# Side-chain changes in a nanobody against a Vitrella PARP domain protein

The target was a PARP catalytic domain-containing protein from Vitrella brassicaformis.

Target sequence: MGLYCNARGCQNTGWCKQTRQHFCNICKSRNSDHRRIDCPNWRTGQGMGTLYHQTDGPSGAAIQASREMFPGTGGRLGGAIYFAPDIPTTDRLAHRKGYVVTARVFLGRQKVISSQQATQHTFESLRREGYDSVFVQDRNEYAVFHKDHVKVMSVAKR

Starting nanobody, numbered sequentially along the chain: QVQLQESGGGLVQAGGSLRLSCAKSGRNFSINIMGWFRQAPGKEREFVAAIYLSNGKKNYADSVKGRFTILRDKGMNTAYLQMNSLEPEDTAVYYCAAISYNRRSGSYEFFWGQGTQVTVSS

Structure prediction before any mutation:
Amino acid sequence: MGLYCNARGCQNTGWCKQTRQHFCNICKSRNSDHRRIDCPNWRTGQGMGTLYHQTDGPSGAAIQASREMFPGTGGRLGGAIYFAPDIPTTDRLAHRKGYVVTARVFLGRQKVISSQQATQHTFESLRREGYDSVFVQDRNEYAVFHKDHVKVMSVAKR
Amino acid sequence: QVQLQESGGGLVQAGGSLRLSCAKSGRNFSINIMGWFRQAPGKEREFVAAIYLSNGKKNYADSVKGRFTILRDKGMNTAYLQMNSLEPEDTAVYYCAAISYNRRSGSYEFFWGQGTQVTVSS
Repeated sequence: MGLYCNARGCQNTGWCKQTRQHFCNICKSRNSDHRRIDCPNWRTGQGMGTLYHQTDGPSGAAIQASREMFPGTGGRLGGAIYFAPDIPTTDRLAHRKGYVVTARVFLGRQKVISSQQATQHTFESLRREGYDSVFVQDRNEYAVFHKDHVKVMSVAKR
Repeated sequence: QVQLQESGGGLVQAGGSLRLSCAKSGRNFSINIMGWFRQAPGKEREFVAAIYLSNGKKNYADSVKGRFTILRDKGMNTAYLQMNSLEPEDTAVYYCAAISYNRRSGSYEFFWGQGTQVTVSS
């Protein structure tokens, strides 16, 4: 039994293996050589978006090196990966500053909540309900719960 | 407390090759990535290449793809950077980095070497 997915750039054997999906609904192929997030024909509005995350220099360099972003320790949603729709919004939201990560993010089916409601949800509860991401409306902030929903495109000094 | 020692830098003609080595000493079981960054005079330090120690996954800056190869030894204590088809723009001080992710704090921790000079003449 293979330990690694055949899709170019995919290192998540467990997630890909369990879902059995490198189906790319952009390419309409069940056996594509890429995950949806890696599709060369990607377009905004197909359950994916270009979003931004601001952090400090050390974290930015690590994200460049790893090309991965992991959920944090805590937060409103129990350790999600957070994004903003634009760079100025990251200036308002970020606790750590100086470097901006540009990422392609799979949003899929999105739950819209207020920041007051955020503590009522976990990754497991949202997945059970069929959601792939959260938009925290009063903060203009997106959250995803798995590193495989994020493709790091660039990291640049703010 | 991790310590890193680079070696292998020097002067080379354009089109030439060099191999950098980075020996890691000290114990830190949370280190999962080793990599290389570089800094040219008057410029900020920039990412070059990295390798995951556990599974060998590699990542490269676009400017070096196809020319540079990052490697690790079996013991996961030494990382190498094979640099081929060198260009004058590759001239920089090259720094080895060891990187850990702290899941409790949600932050990355870097350990840096002192750097080794690479100079590519035309």

All structures and binding effects described here came from computation, not from experiment.

1. The first design combined I33->R in the binder's CDR1 with Y52->K in CDR2. Both original residues packed against target S66, and Y52 also hydrogen-bonded to the S66 backbone and to target E68. Predicted affinity diminished relative to the starting nanobody, which remained the baseline. No reliable bound structure emerged. A long, charged arginine may have been hard to accommodate against the target helix, but the effects of the two changes could not be separated here.

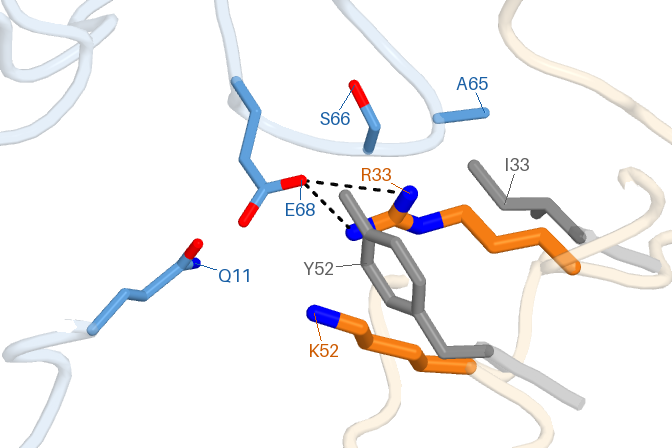
I33->R and Y52->K near target Q11, A65, S66 and E68, with old side chains in gray, new ones in orange and target residues in blue. Throughout, dashed lines are the polar contacts of just the one model drawn; only those that persist from model to model count as bonds in the text.

2. Here I33->R was paired with R104->N in CDR3. I33 lay against target S66, whereas R104 only grazed target T73. The predicted verdict was a severely impaired binder, and the baseline stood. Again the binding mode was unresolved. The arginine at position 33, common to both designs so far, was a plausible cause, although the loss of R104 may also have mattered.

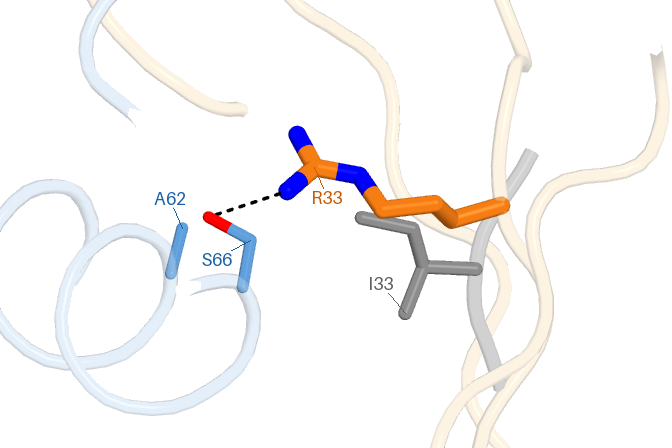
I33->R beside target A62 and S66.

3. Two conservative changes followed, K57->R in CDR2 and I99->V in CDR3. K57 made marginal contact with target S66 and E68, as did I99 with target A65. Computed binding was far weaker, so neither was kept. The variant could not be placed with confidence, and such slight original contacts did not explain so large a loss.

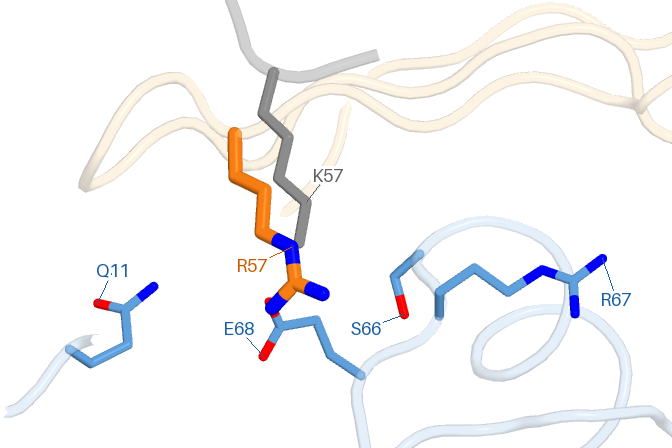
K57->R among target Q11, S66, R67 and E68.

4. This design introduced two tyrosines, N59->Y in CDR2 and R104->Y in CDR3. N59 hydrogen-bonded to the backbone of target A65 and packed on R67, while R104 lay at the fringe, by T73. The resulting nanobody was predicted to bind much more loosely than the baseline and was dropped. It had no dependable pose. A bulky ring may have been unable to take the place of a small amide so close to the target backbone.

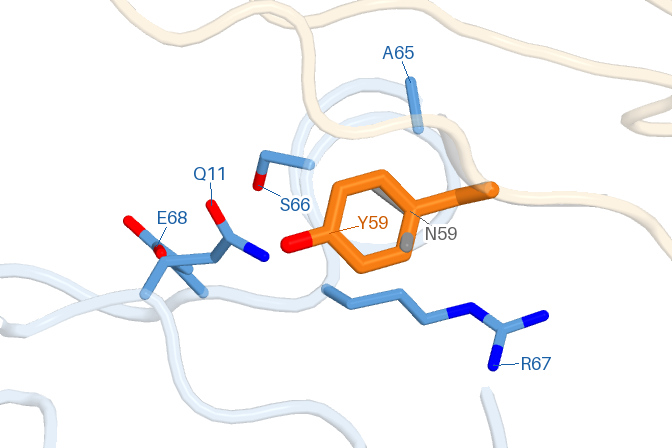
N59->Y, overlaid on the baseline pose, with target Q11, A65, S66, R67 and E68.

5. A50->L and N59->E were both in CDR2. The methyl group of A50 rested on target A65, whose backbone was also the hydrogen-bond partner of N59. In the prediction the pair hurt binding, and the baseline was unchanged. No trustworthy complex was obtained. Leucine may have crowded a close alanine-to-alanine contact, and glutamate, though it might have attracted target R67, could not donate a hydrogen bond as asparagine can.

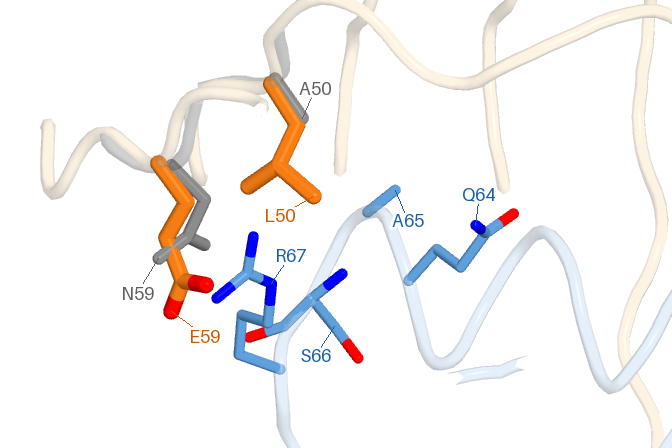
N59->E and A50->L, overlaid on the baseline pose, facing target Q64, A65, S66 and R67.

6. Next came R104->K and F110->P, both in CDR3. R104 brushed target T73, and F110 covered A61 and A62 on the target helix. The modelled interface was likely far worse than that of the baseline, and both changes were discarded. The pose was uncertain. Proline removed much of a hydrophobic side chain and may have distorted the loop's backbone. This was also the third replacement of R104 to accompany a large loss, though never as a lone change.

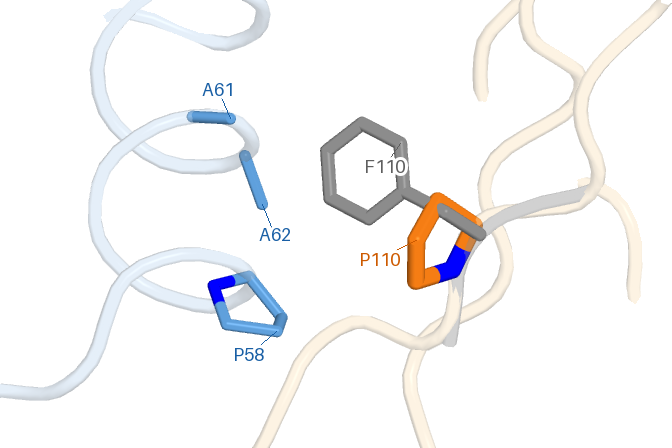
F110->P, overlaid on the baseline pose, with target P58, A61 and A62.

7. R103->I and F110->W also lay in CDR3. R103 scarcely reached target T73, while F110 packed on A61 and A62. Predicted affinity fell sharply, leaving the starting nanobody as the baseline. With no credible pose, the cause could only be guessed. Tryptophan may have been too large for the space beside the helix, and the branched isoleucine may have altered the shape of the loop.

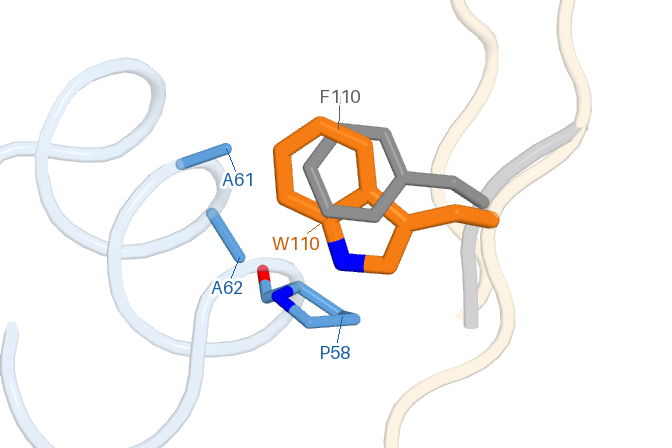
F110->W, overlaid on the baseline pose, with target P58, A61 and A62.

8. Y52->K returned, this time with I33->V. I33 packed on target S66, and Y52 both packed there and hydrogen-bonded to the S66 backbone and E68. The predicted verdict was an improved binder, which became the baseline. V33 kept the S66 contact, K52 lay against E68 and formed a salt bridge with it, and binder I99 now packed on target A62. The charge pair probably compensated for the tyrosine's lost hydrogen bonds. Since this design differed from design 1 only at position 33, a small hydrophobic residue evidently suited that site better than arginine.

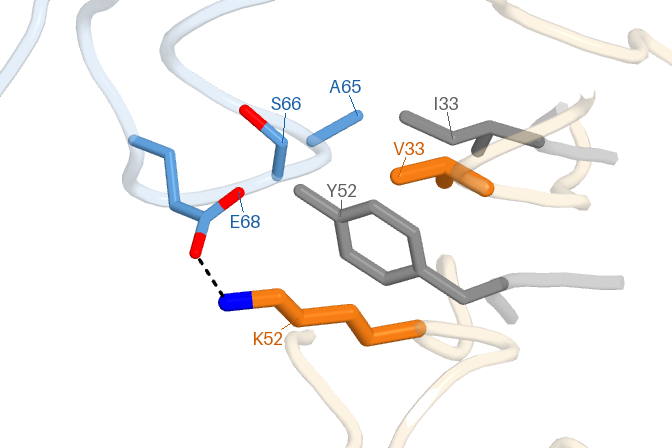
Y52->K and I33->V with target A65, S66 and E68.

9. S54->Q in CDR2 was combined with Y108->V in CDR3. S54 had no consistent target contact, whereas Y108 packed on target S59, A62, I63 and F70 and hydrogen-bonded to the E68 backbone. Weaker binding was computed, and design 8 remained the baseline. Q54 found no steady partner, and V108 only skimmed A62. Binder Y101 lost its hydrogen bond to the target P71 backbone, and F110 lost a contact with target P58. New contacts from V33 to target A65 and from K52 to the S66 backbone did not make up the difference. Valine was probably too short to fill the space between the target's helix and the following loop.

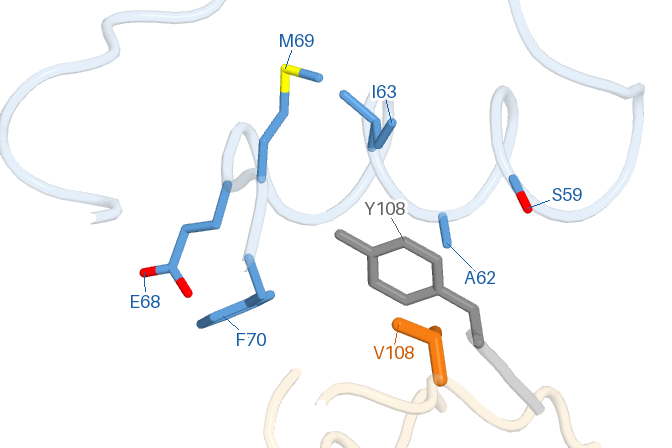
Y108->V with target S59, A62, I63, E68, M69 and F70.

10. This design carried Y101->L and S107->T in CDR3. Y101 packed on target F70 and hydrogen-bonded to the P71 backbone, while S107 made no lasting contact. The result was predicted to be a looser binder than the baseline and was not pursued. L101 still met F70 but could not form the hydrogen bond, T107 just reached target R96, and binder Y108 lost its F70 contact. Poorer coverage of F70 and the missing bond may explain the loss in this setting, but neither change was isolated.

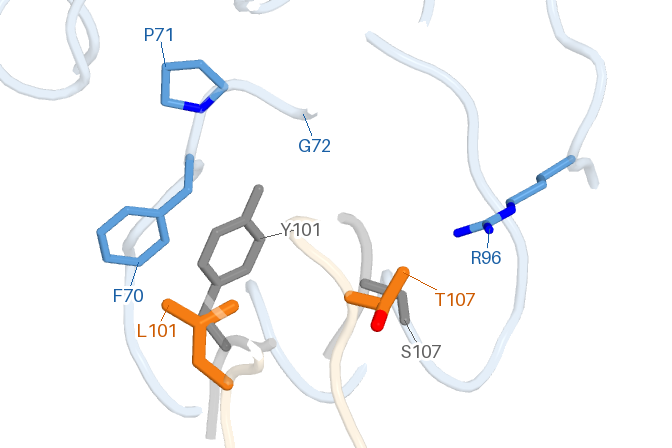
Y101->L and S107->T with target F70, P71, G72 and R96.

11. Three CDR3 changes came together: R103->Y, Y108->F and F110->L. R103 grazed target T73, Y108 spanned S59, A62, I63 and F70 with a hydrogen bond to the E68 backbone, and F110 covered P58, A61 and A62. The set helped predicted binding and was adopted as the baseline. The nanobody shifted on the target, so that Y103 packed on F70, F108 on P58, S59 and A62, and L110 on P58. Binder V33 gained target A65, while N59 and Y101 lost their hydrogen bonds to the target backbone. Additional nonpolar packing, such as the new ring against F70, may have outweighed the lost bonds, but no single change could be credited.

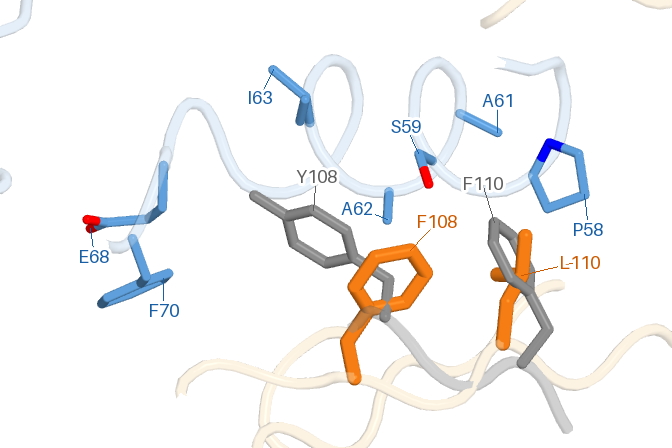
Y108->F and F110->L with target P58, S59, A61, A62, I63, E68 and F70.

12. S54->T was tested with the reversion F108->Y. S54 still had no regular partner, and F108 packed on target P58, S59 and A62. The modelled interface was likely equal to that of the baseline, so design 11 was retained. T54 made no steady contact. Y108 gave up P58 but regained I63, F70 and the bond to the E68 backbone, and the hydrogen bonds from binder N59 and Y101 returned. The two rings appeared to offer comparable arrangements, and more hydrogen bonds did not by themselves bring a predicted gain.

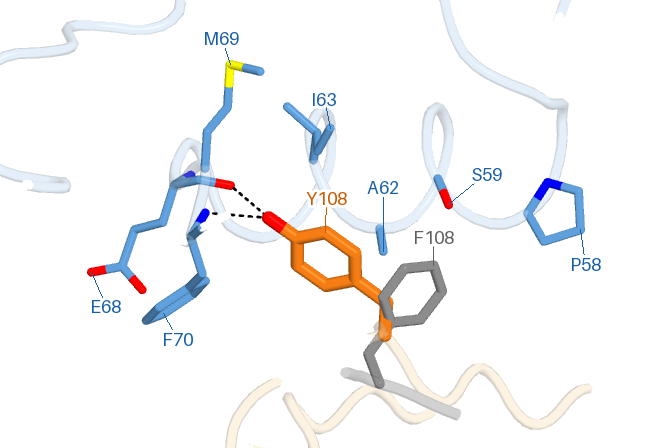
F108->Y with target P58, S59, A62, I63, E68, M69 and F70.

13. Y103->F, S105->R and F108->I were all in CDR3. Y103 packed on target F70, S105 lightly touched P71, G72 and T73, and F108 lay across P58, S59 and A62. Predicted affinity diminished, and the baseline held. F103 preserved the F70 contact and R105 only brushed T73, but I108 kept A62 alone. As with valine in design 9, a branched aliphatic residue at position 108 covered less of the helix than a ring, which was the likeliest source of the loss.

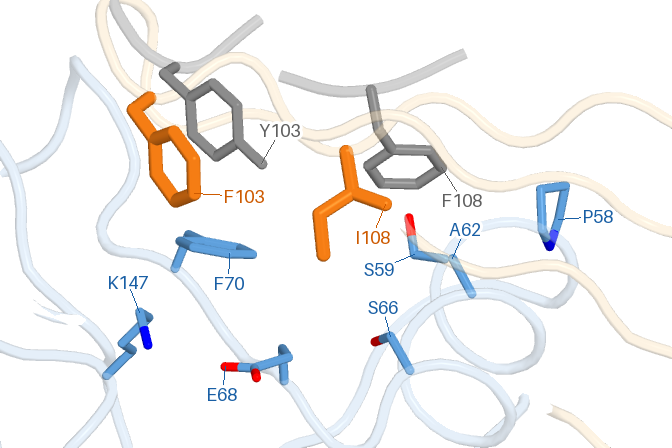
F108->I and Y103->F with target P58, S59, A62, S66, E68, F70 and K147.

14. Y101->W and Y103->H exchanged the two CDR3 rings that packed on target F70. The predicted verdict was an equivalent binder, and design 11 stayed as the baseline. W101 and H103 both packed on F70 as their predecessors had. This part of the target seemed to accept rings of different size and polarity, unless opposing effects had cancelled.

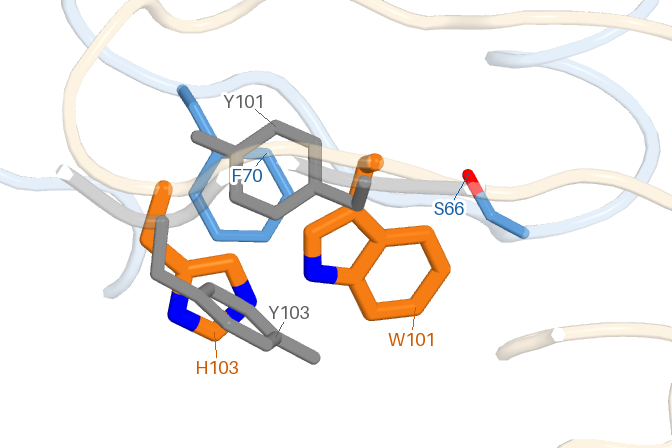
Y101->W and Y103->H with target S66 and F70.

15. Y101->L and F108->Y, each seen earlier, were now combined. Y101 packed on target F70, and F108 on P58, S59 and A62. Tighter binding was computed, and both changes were kept. L101 reached S66 as well as F70, and Y108 packed on A62, I63 and F70 and hydrogen-bonded to the E68 backbone. Binder Y103 gained a hydrogen bond to E68 and packed on target K147. Leucine may have let the neighbouring tyrosines settle more closely. The contrast with design 10 suggested that its value depended on context, since Y103 was now present, T107 was absent and Y101 had no hydrogen bond left to lose.

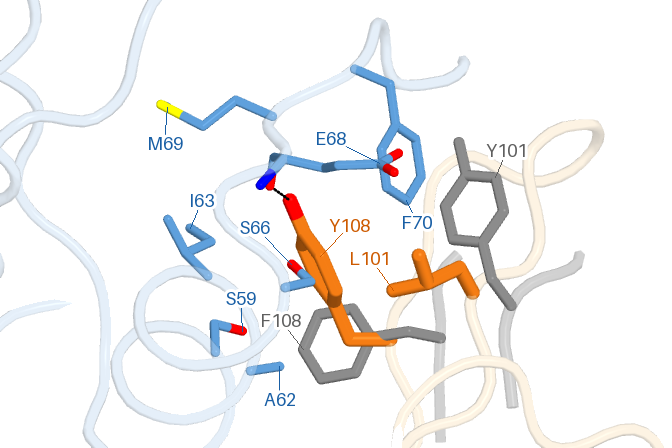
F108->Y and Y101->L with target S59, A62, I63, S66, E68, M69 and F70.

Design 15 was the best overall, differing from the start by I33->V, Y52->K, Y101->L, R103->Y and F110->L. It was predicted to bind far better than the starting nanobody, although confidence in its interface was only moderate.

Final sequence: QVQLQESGGGLVQAGGSLRLSCAKSGRNFSINVMGWFRQAPGKEREFVAAIKLSNGKKNYADSVKGRFTILRDKGMNTAYLQMNSLEPEDTAVYYCAAISLNYRSGSYELFWGQGTQVTVSS

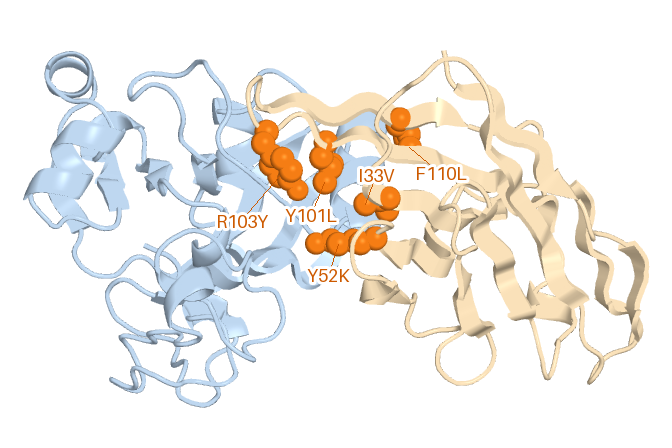
The final complex, with the target in pale blue, the binder in pale orange and the side chains that differ from the start as orange spheres.

The predictions favored a binder that covered the target helix from P58 to S66 with closely fitting nonpolar side chains: small ones at 33 and 50, isoleucine at 99 and leucine at 110. On the following loop, they favored L101, Y103 and Y108 gathered around target F70, with K52, Y103 and Y108 supplying polar partners for E68 and N59 resting on R67. Position 108 appeared to need an aromatic ring, whereas 101 and 103 were more tolerant. The framework residues F37 and F47, against the helix, and E44, in a salt bridge with target K157, also belonged to the interface but were never varied.

The predictions argued most directly against arginine at 33, and also against valine or isoleucine at 108. Leucine at 50, tyrosine or glutamate at 59, proline or tryptophan at 110, replacements of R104 and the pairing of K57->R with I99->V also accompanied predicted losses, but only in combined changes without a reliable pose, so these were less certain things to avoid.